# An antibody Fv on the arginine-rich face of a UPF0225 protein

The starting design was an antibody Fv set against the UPF0225 protein SAMN04488544_3114 from Actinomycetes. Every structure and outcome here is a computed best guess, and none was measured.

Target: MTGDEPCPCASRLAYAACCEPLHDGRDAAPTAERLMRSRFAAYATGREDYVFRTWHPRTRPADVEPAPGLVWTGLTVVEVQAGTADDTEGTVEFKAAYEAADGPGVMHERSRFVRRGSRWVYLDGDAL

Starting design: VH: QITLKESGPTLVKPTQTLTLTCTFSGFSKSDIDGETSWIRQPPGKALEWLASIWTPKNKTNNPSLKSRLTVTKDTSKNQVVLTMTNMDPVDTATYYCARELDNIKQDELEFVWGQGTLVTVSS VL: DIQMTQSPSSLSTSVGDRVTITCRASQGVYNELAWYQQKPGKAPKLLIYAASNLDSGVASRFSGSGSGTDFTFTISSLQPEDVATYFCQQYVFKPLTFGQGTKLEIK

Predicted structure:
């Protein structure tokens, strides 16, 4: 992924102007939705380091591993509840389309986010 | 309000196993959940992180110490235990436990350190 | 691992002077950077978390700033009780890593 390419989060901005600063630890996502989109972009760009460090330690797996052969192909945000810059909790329901060795699929999840100190982190989610 | 205290031997011979216990007291009744870390400081040197534990399934050891470290948690006793095998004189240090407390509902973080315990490794 | 480079390694100055200590991370750590004070024989005492938030009960002469990779700690007017070693620490990544410290003395 180069900085000139479109950001996978579906913002229509270049990666360098969108998620790259977040992935590099320069800026934090200001809202739960922005965090969710940036985490999707991290999965799509192989930035598992960002996925790991934006995951609440209470619920985080020991390692975040890439899924070889899986390509994320699209993201649709279905619903956002709370999670504004002034909130401490929020949820984002989304559908993420992918291609895998056994064919196309869709991940549908309602994810919970909390503010941990100065930034938003992913807490956990329910598959739908 | 939460207080941490390290306990265990202060003198250990080379090759022996060190066991240190961090005991918590003064708990808040709210949704306090936290990560406990063990950190050491050799005399006159920088602090070095050893291990952290949140749950029995969510724990990490400093990879530079290989498999010498085991960390466990007993929530019924409010204790976290560090075991460090094959002690050597270079492991002489003050050992601290520290706890990051996260109150999700209040968006607050608290960092609490124990007083530390000096462990000398000598023949 | 995230290397924390702290500067200066030691500093000797006068009561009332402004003190500035810097800390640079080898990669971005957002603003999740703490500053500690440590006196001989004592545990580290947290002064600042999240780069700029003063811990409860800490004197207002202490302050911090920065984000990403570059952080600054300041004592606006040095007091005799501030003689200590000061450390930065990032708390985003494991291993948790600390600066080597700045030993602060009074002339």
């Amino acid at each position: 992924m180069t900085g000139d390419e479109p950001c996978p989060c579906a913002s229509r901005l270049a990666y360098a102007a969108c998620c790259e600063p977040l992935h590099d630890g320069r800026d934090a996502a200001p809202t739960a939705e922005r965090l969710m989109r940036s985490r999707f972009a991290a999965y799509a760009t192989g930035r598992e380091d960002y996925v790991f460090r934006t995951w609440h330690p209470r619920t985080r797996p020991a390692d975040v591993e890439p899924a070889p052969g899986l390509v994320w192909t699209g993201l649709t945000v279905v619903e956002v509840q709370a999670g504004t810059a002034d909130d401490t909790e929020g949820t984002v329901e989304f559908k993420a389309a992918y291609e895998a060795a056994d064919g196309p699929g869709v991940m549908h999840e309602r994810s919970r986010f909390v503010r941990r100190g100065s930034r938003w982190v992913y807490l956990d989610g329910d598959a739908l | 309000q939460i207080t941490l205290k390290e306990s265990g031997p202060t003198l250990v011979k080379p090759t022996q196993t060190l066991t240190l216990t961090c005991t918590f007291s003064g708990f808040s009744k709210s949704d306090i959940d936290g990560e406990t870390s063990w950190i050491r400081q050799p005399p006159g040197k920088a602090l070095e992180w050893l291990a952290s534990i949140w749950t029995p399934k969510n724990k990490t050891n400093n990879p530079s110490l290989k498999s010498r470290l085991t960390v466990t948690k007993d929530t019924s006793k409010n204790q976290v235990v560090l075991t460090m095998t094959n002690m050597d004189p270079v492991d002489t240090a003050t050992y601290y436990c520290a706890r990051e407390l996260d109150n999700i509902k209040q968006d607050e973080l608290e960092f609490v350190w124990g007083q530390g315990t000096l462990v000398t490794v000598s023949s | 691992d995230i290397q924390m480079t702290q500067s200066p390694s030691s500093l000797s100055t006068s009561v009332g002077d402004r003190v500035t200590i810097t800390c640079r991370a080898s990669q971005g750590v957002y603003n999740e950077l703490a500053w500690y004070q440590q006196k001989p024989g004592k545990a580290p005492k947290l002064l600042i978390y999240a780069a700029s938030n003063l811990d409860s009960g800490v004197a207002s002469r202490f302050s911090g700033s920065g984000s990403g990779t570059d952080f600054t700690f300041t004592i606006s007017s040095l007091q005799p009780e501030d003689v200590a070693t000061y450390f930065c620490q990032q708390y985003v990544f494991k291993p948790l890593t600390f600066g080597q410290g700045t030993k602060l003395e009074i002339k």

Numbering runs sequentially along each chain. Binder residues carry VH or VL, and unprefixed residues are the target's.

CDR-H3 lay along Val114 to Gly117, with VH Glu100 and VH Asp102 forming salt bridges to Arg116. CDR-H2 rested on His56 to Arg58, CDR-L1 reached from the Gly25 loop to Arg119, and CDR-L3 met Arg53. This design was the first running best.

## The light chain, from Gly25 to Arg53

VL p.Gly28Glu replaced a glycine that grazed Asp24 and Gly25. It rendered the modelled binder less sticky toward the target. No reliable pose emerged, but a glutamate may sit poorly beside a loop already carrying Asp24 and Asp27.

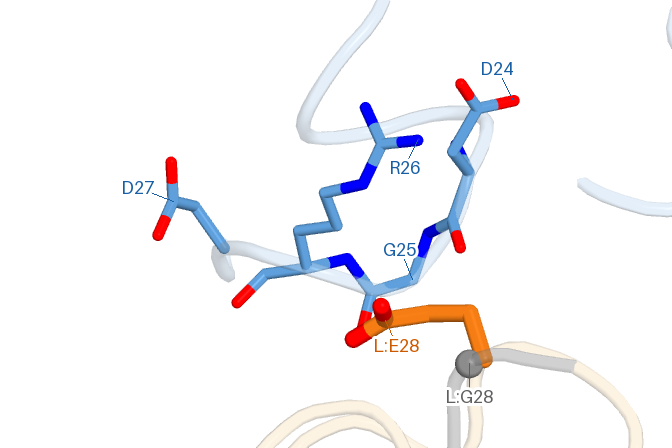
VL p.Gly28Glu overlaid on the earlier pose near Asp24 to Asp27, with the old residue gray, the new one orange and the target blue. Throughout, dashed lines are the polar contacts of just the one model drawn; some don't hold up in repeat predictions, and the text doesn't count them.

VL p.Tyr30Asp changed a tyrosine that hydrogen-bonded to Leu22, Gly25 and Arg53 and lay against Gly25, Asp27, Ala28 and Arg119. Predicted affinity went down. The pose was uncertain, though a short acid probably cannot cover the surface that the ring did.

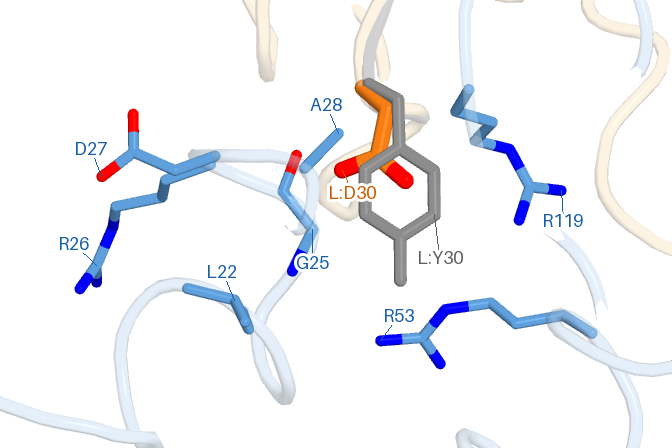
VL p.Tyr30Asp overlaid on the earlier pose, among Leu22, Gly25, Arg53 and Arg119.

VL p.Lys94Glu reversed the charge of a residue with no lasting target contact. It seemed to diminish computed affinity. The variant had no dependable pose, and the contacts do not explain the loss.

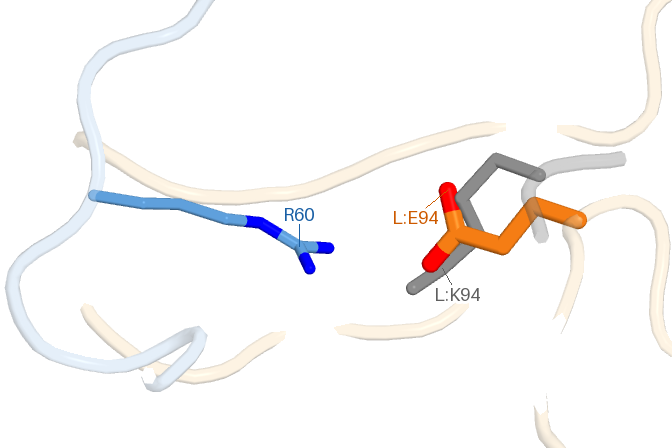
VL p.Lys94Glu beside Arg60.

## Around Arg115 and Arg119

VH p.Asp107Ser altered an aspartate that leaned on Arg115. The variant was predicted to bind more tightly than the running best and took its place. Serine kept that contact and added Thr88, so the smaller side chain may have settled more easily there.

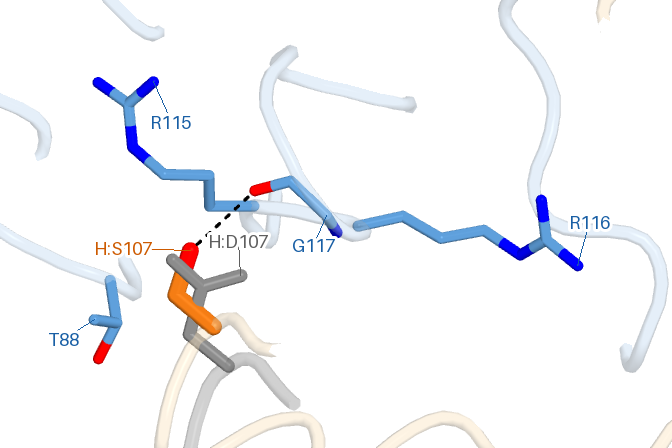
VH p.Asp107Ser with Thr88 and Arg115 to Gly117.

VL p.Val92Glu swapped a valine that brushed Arg53 and Arg119. Carrying it, the binder was expected to be far weaker than the running best, and it could not be placed with confidence. Despite the nearby arginines, glutamate may have been partly buried without reaching a partner.

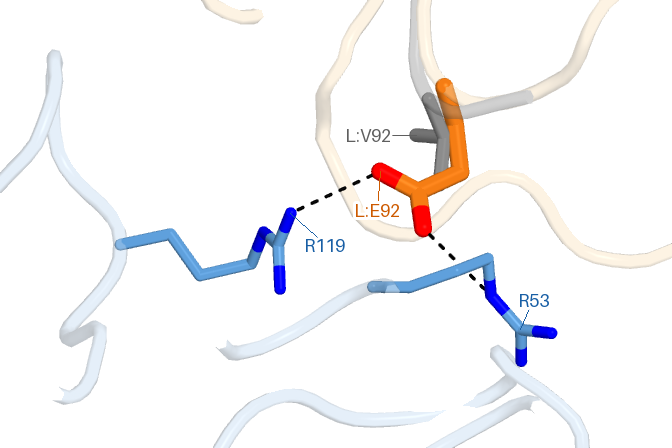
VL p.Val92Glu with Arg53 and Arg119.

VL p.Glu32Asp shortened an acid that lay against Arg119 and formed a salt bridge with it. The modelled binder became stickier, and the mutation was kept. The bridge survived and VL Val92 closed onto Arg53, although VH Trp54 lost His56 and VH Asn58 lost its bond to Pro57. The shorter acid perhaps drew the light chain closer.

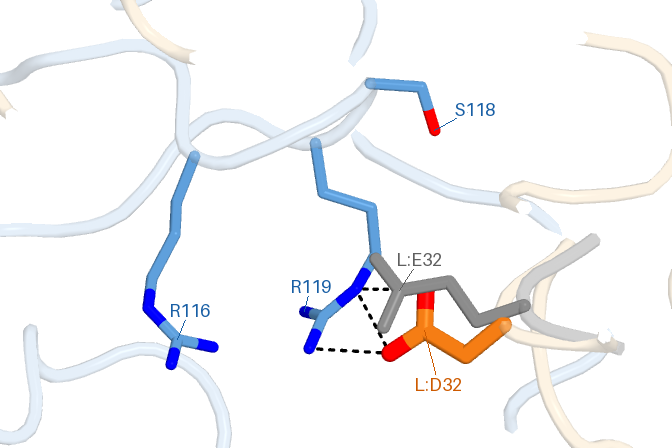
VL p.Glu32Asp with Arg116, Ser118 and Arg119.

## Both chains at the Gly117 turn

In VH p.Asn58Val + VL p.Gly28Tyr + VL p.Asn31Tyr, the old residues respectively skimmed Arg60, skimmed Asp24 to Arg26 and hydrogen-bonded to Ser118. Computed affinity fell sharply. The binder adopted a different pose, with VH Val58 on Asp49, Phe52 and Arg53, VL Tyr31 on Gly117 and Ser118, and VL Tyr28 without a steady partner. The new arrangement presumably fitted less well, but no single mutation can be blamed.

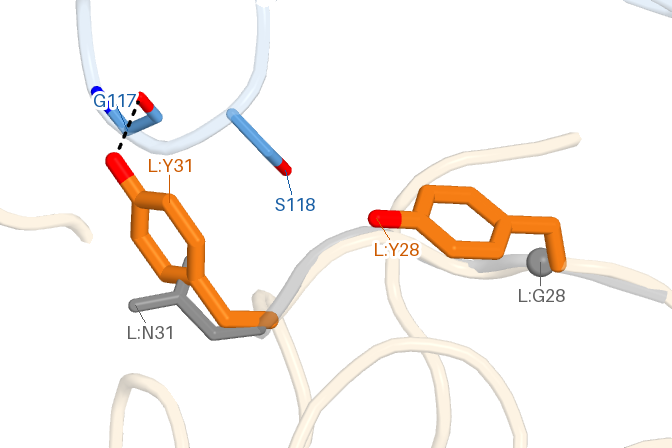
VL p.Gly28Tyr + VL p.Asn31Tyr with Gly117 and Ser118, the old binder overlaid on the new pose.

VH p.Ser107Asp + VL p.Phe93Tyr changed a serine that touched Thr88 and Arg115, by now bonding to the latter's backbone, and a phenylalanine resting on Arg53. The complex was predicted to be tighter, and this became the running best. The restored aspartate formed a salt bridge with Arg115 and hydrogen bonds to the Gly117 and Ser118 backbone, while the tyrosine added a hydrogen bond to Arg53. VL Asn31 and VL Ala50 also engaged Gly117, and VH Ile104 reached His56. Since serine had beaten aspartate earlier, either the surroundings now suited the acid or the tyrosine carried the gain.

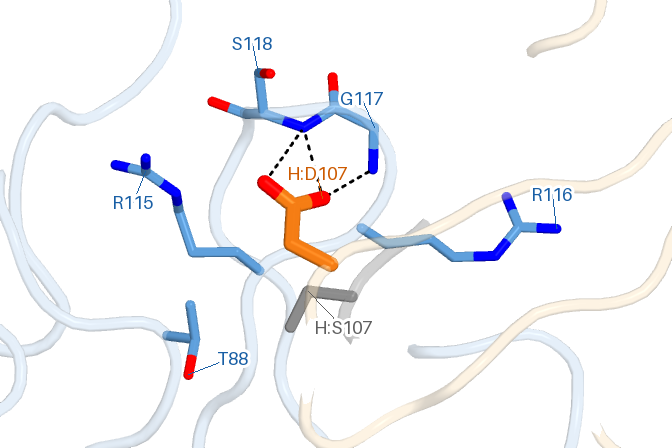
VH p.Ser107Asp with Thr88 and Arg115 to Ser118.

VH p.Leu109Pro + VL p.Gly28Leu + VL p.Asn31Asp replaced a leucine covering Arg116 and Gly117, the glycine near Gly25, and an asparagine bonded to the Gly117 backbone. This binder was expected to be much weaker and had no trustworthy pose. Proline restricts the backbone and aspartate lacks asparagine's hydrogen-bond donor, so either could have contributed.

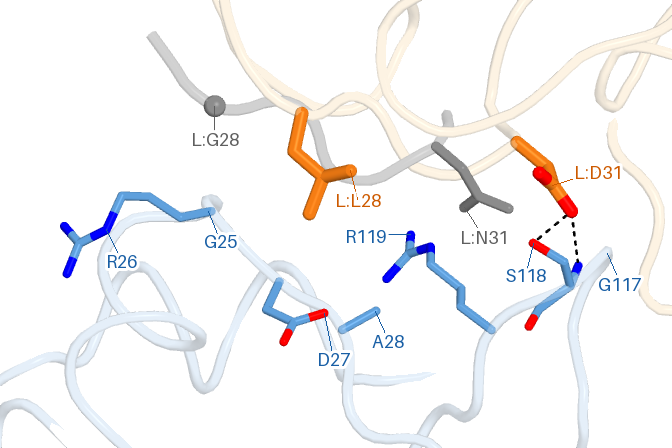
VL p.Gly28Leu + VL p.Asn31Asp with Gly25 to Ala28 and Gly117 to Arg119.

VH p.Glu100Phe + VH p.Asp107Trp put aromatic rings in place of the acids paired with Arg116 and Arg115. The modelled binder became far less sticky. Its placement was unresolved, but trading salt bridges for bulk is a plausible cause.

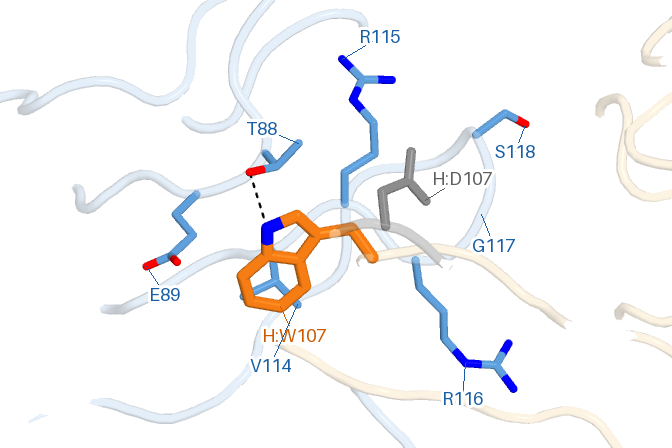
VH p.Asp107Trp with Thr88, Glu89 and Val114 to Ser118.

VH p.Leu109Gln changed only the leucine over Arg116 and Gly117. Predicted affinity dropped steeply. Glutamine touched Gly117 alone, and although hydrogen bonds appeared elsewhere, VH Asp107 lost its bond to Ser118. A nonpolar side chain probably suits the hydrocarbon stem of Arg116 better than an amide.

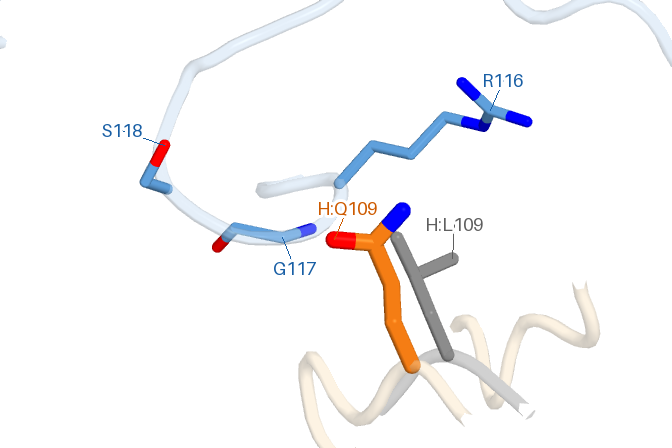
VH p.Leu109Gln with Arg116 to Ser118.

## Arg58, Arg53 and their neighbours

VH p.Asp33Trp replaced a CDR-H1 residue whose backbone hydrogen-bonded to Arg58. It appeared to reduce computed affinity. Tryptophan lay against Arg58, and the salt bridge that VH Asp102 had by then formed with that arginine vanished. The new packing was apparently worth less than the polar contacts lost.

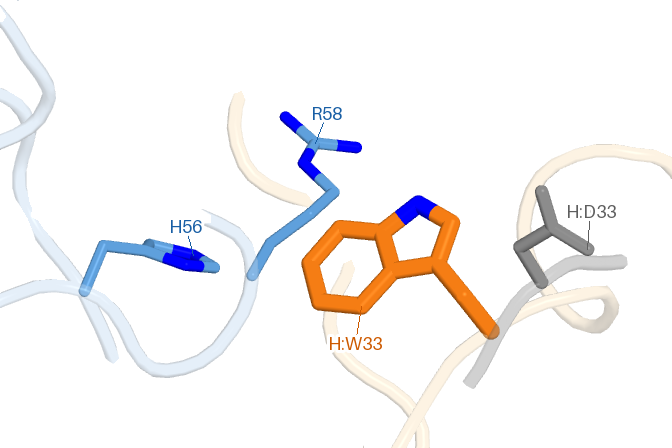
VH p.Asp33Trp with His56 and Arg58.

VH p.Asp107Asn + VL p.Tyr30Trp + VL p.Val92Trp altered the acid on Arg115, the tyrosine at the Gly25 loop and the valine on Arg53. The variant was predicted to bind far less tightly than the running best. With no convincing pose, crowding by the tryptophans and the loss of charge both remain possible reasons.

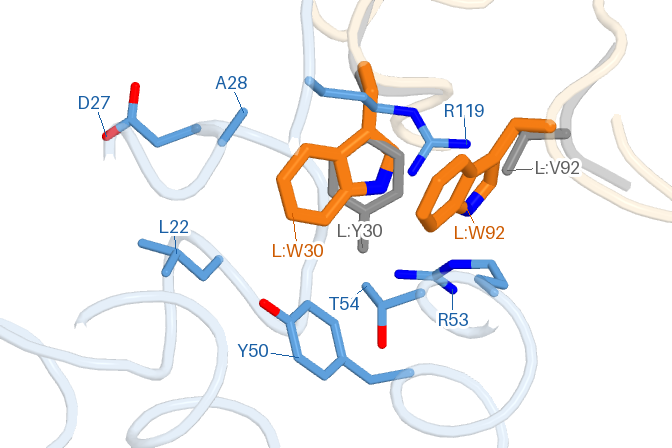
VL p.Tyr30Trp + VL p.Val92Trp with Leu22, Tyr50, Arg53 and Arg119.

VH p.Ile104Val trimmed an isoleucine nestled among His56, Arg58, Val114 and Leu123. Carrying it, the binder was expected to be weaker. Valine reached only Val114, and VL Asn31 lost its bond to Gly117, suggesting that this site needs isoleucine's extra carbon.

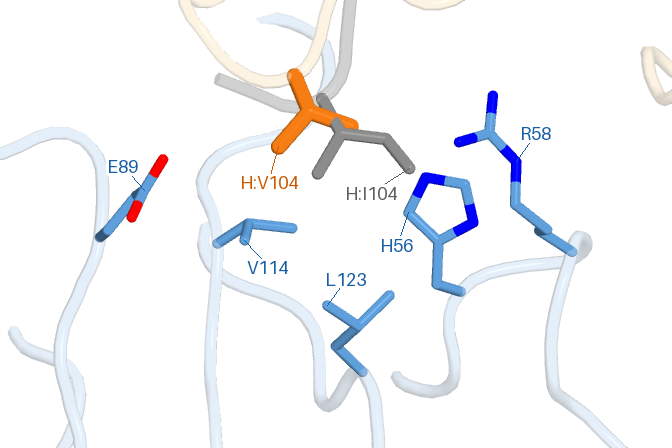
VH p.Ile104Val with His56, Arg58, Val114 and Leu123.

VH p.Ser30Leu + VL p.Asp32Glu changed a serine with no steady contact and lengthened the acid on Arg119 again. The pair made the modelled binder much less sticky. Leucine found no partner, and glutamate kept its salt bridge. CDR-H2 regained its early contacts, but VH Asp102 lost Arg58, VH Asp107 lost Ser118 and VL Tyr30 lost Tyr50. This fits the earlier preference for VL Asp32, though the leucine may share the blame.

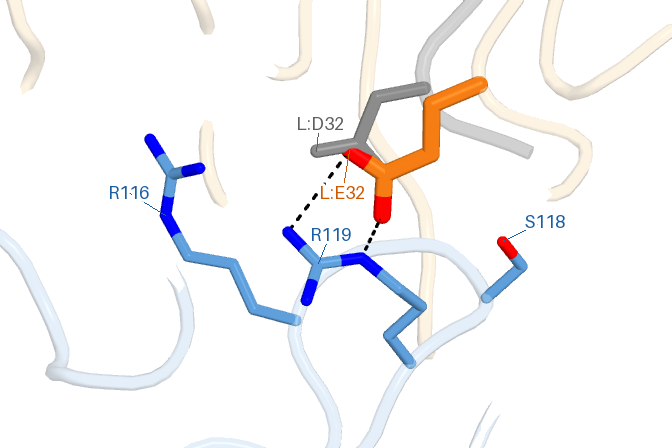
VL p.Asp32Glu with Arg116, Ser118 and Arg119.

## The rim around Pro57

VH p.Trp54Ile + VH p.Lys57Asp + VL p.Val29Ile replaced a tryptophan on Pro57 and Arg58, a lysine with no stable partner, and a valine grazing Gly25. Predicted affinity went up, and all three were carried forward. VH Ile54 only brushed Pro57, and VH Asp57 only brushed Ala62. However, VH Asn58 now rested on Ala62, and VL Ile29 made a backbone-to-backbone hydrogen bond with Gly25. The loops may have seated better, but the individual contributions are unknown.

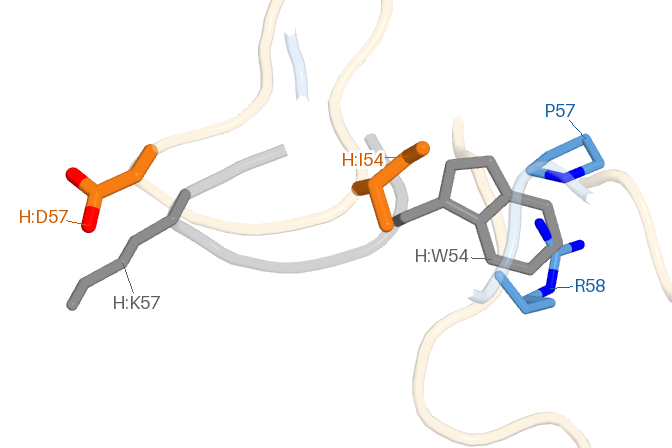
VH p.Trp54Ile + VH p.Lys57Asp with Pro57 and Arg58.

VH p.Gly34Asp + VH p.Asp107Glu + VL p.Tyr93Phe changed a glycine skimming Arg58, the aspartate at Arg115, Gly117 and Ser118, and the tyrosine on Arg53. Computed affinity seemed about unchanged, so the running best stayed. VH Asp34 gained a salt bridge to Arg58, and VL Phe93 stayed on Arg53. VH Glu107 lacked the Ser118 bond, however, while VH Ile104 lost Val114 and VL Asn31 lost Gly117. Gains and losses may have cancelled.

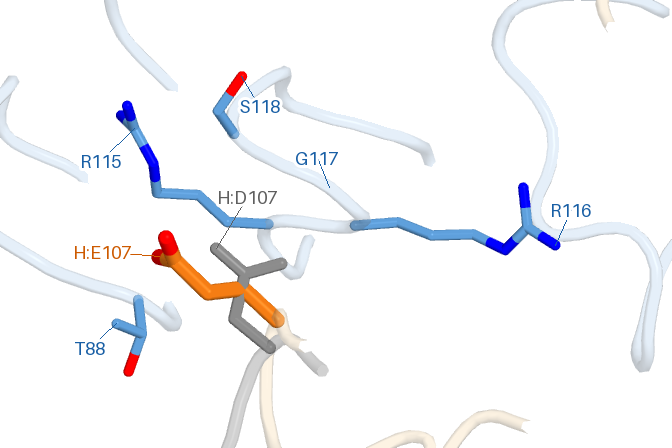
VH p.Asp107Glu with Thr88 and Arg115 to Ser118.

## The whole interface

The best design overall carried VH p.Trp54Ile + VH p.Lys57Asp + VL p.Val29Ile + VL p.Glu32Asp + VL p.Phe93Tyr. It was predicted to bind far better than the start, with a confidently modelled interface.

Final design: VH: QITLKESGPTLVKPTQTLTLTCTFSGFSKSDIDGETSWIRQPPGKALEWLASIITPDNKTNNPSLKSRLTVTKDTSKNQVVLTMTNMDPVDTATYYCARELDNIKQDELEFVWGQGTLVTVSS VL: DIQMTQSPSSLSTSVGDRVTITCRASQGIYNDLAWYQQKPGKAPKLLIYAASNLDSGVASRFSGSGSGTDFTFTISSLQPEDVATYFCQQYVYKPLTFGQGTKLEIK

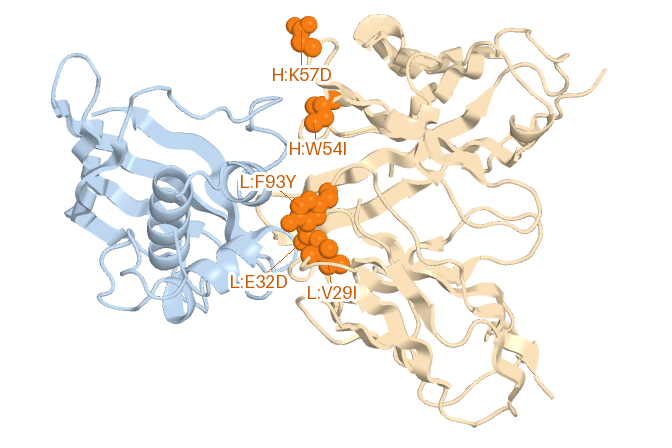
The final complex, with the target pale blue, the binder pale orange and side chains that differ from the start as orange spheres.

The predictions favor acids placed precisely against the target's arginines: VH Glu100 on Arg116, VH Asp102 on Arg58 and Arg116, and the short VL Asp32 on Arg119. They favor nonpolar packing alongside, with VH Ile104 among His56, Val114 and Leu123, VH Leu109 on Arg116, and VL Val92 and an aromatic ring at VL 93 on Arg53. VL Tyr30 anchors the Gly25 loop. Small polar residues at VH 107 and VL 31 suit the Gly117 turn, although the choice between serine and aspartate at VH 107 may depend on context.

The predictions argue against shortening VH Ile104, making VH Leu109 polar, or replacing VL Gly28 or VL Tyr30. Every variant that introduced a tryptophan also lost ground. Nor was negative charge enough on this arginine-rich face, since new acids at VL 28, 30, 92 and 94 each lowered predicted affinity.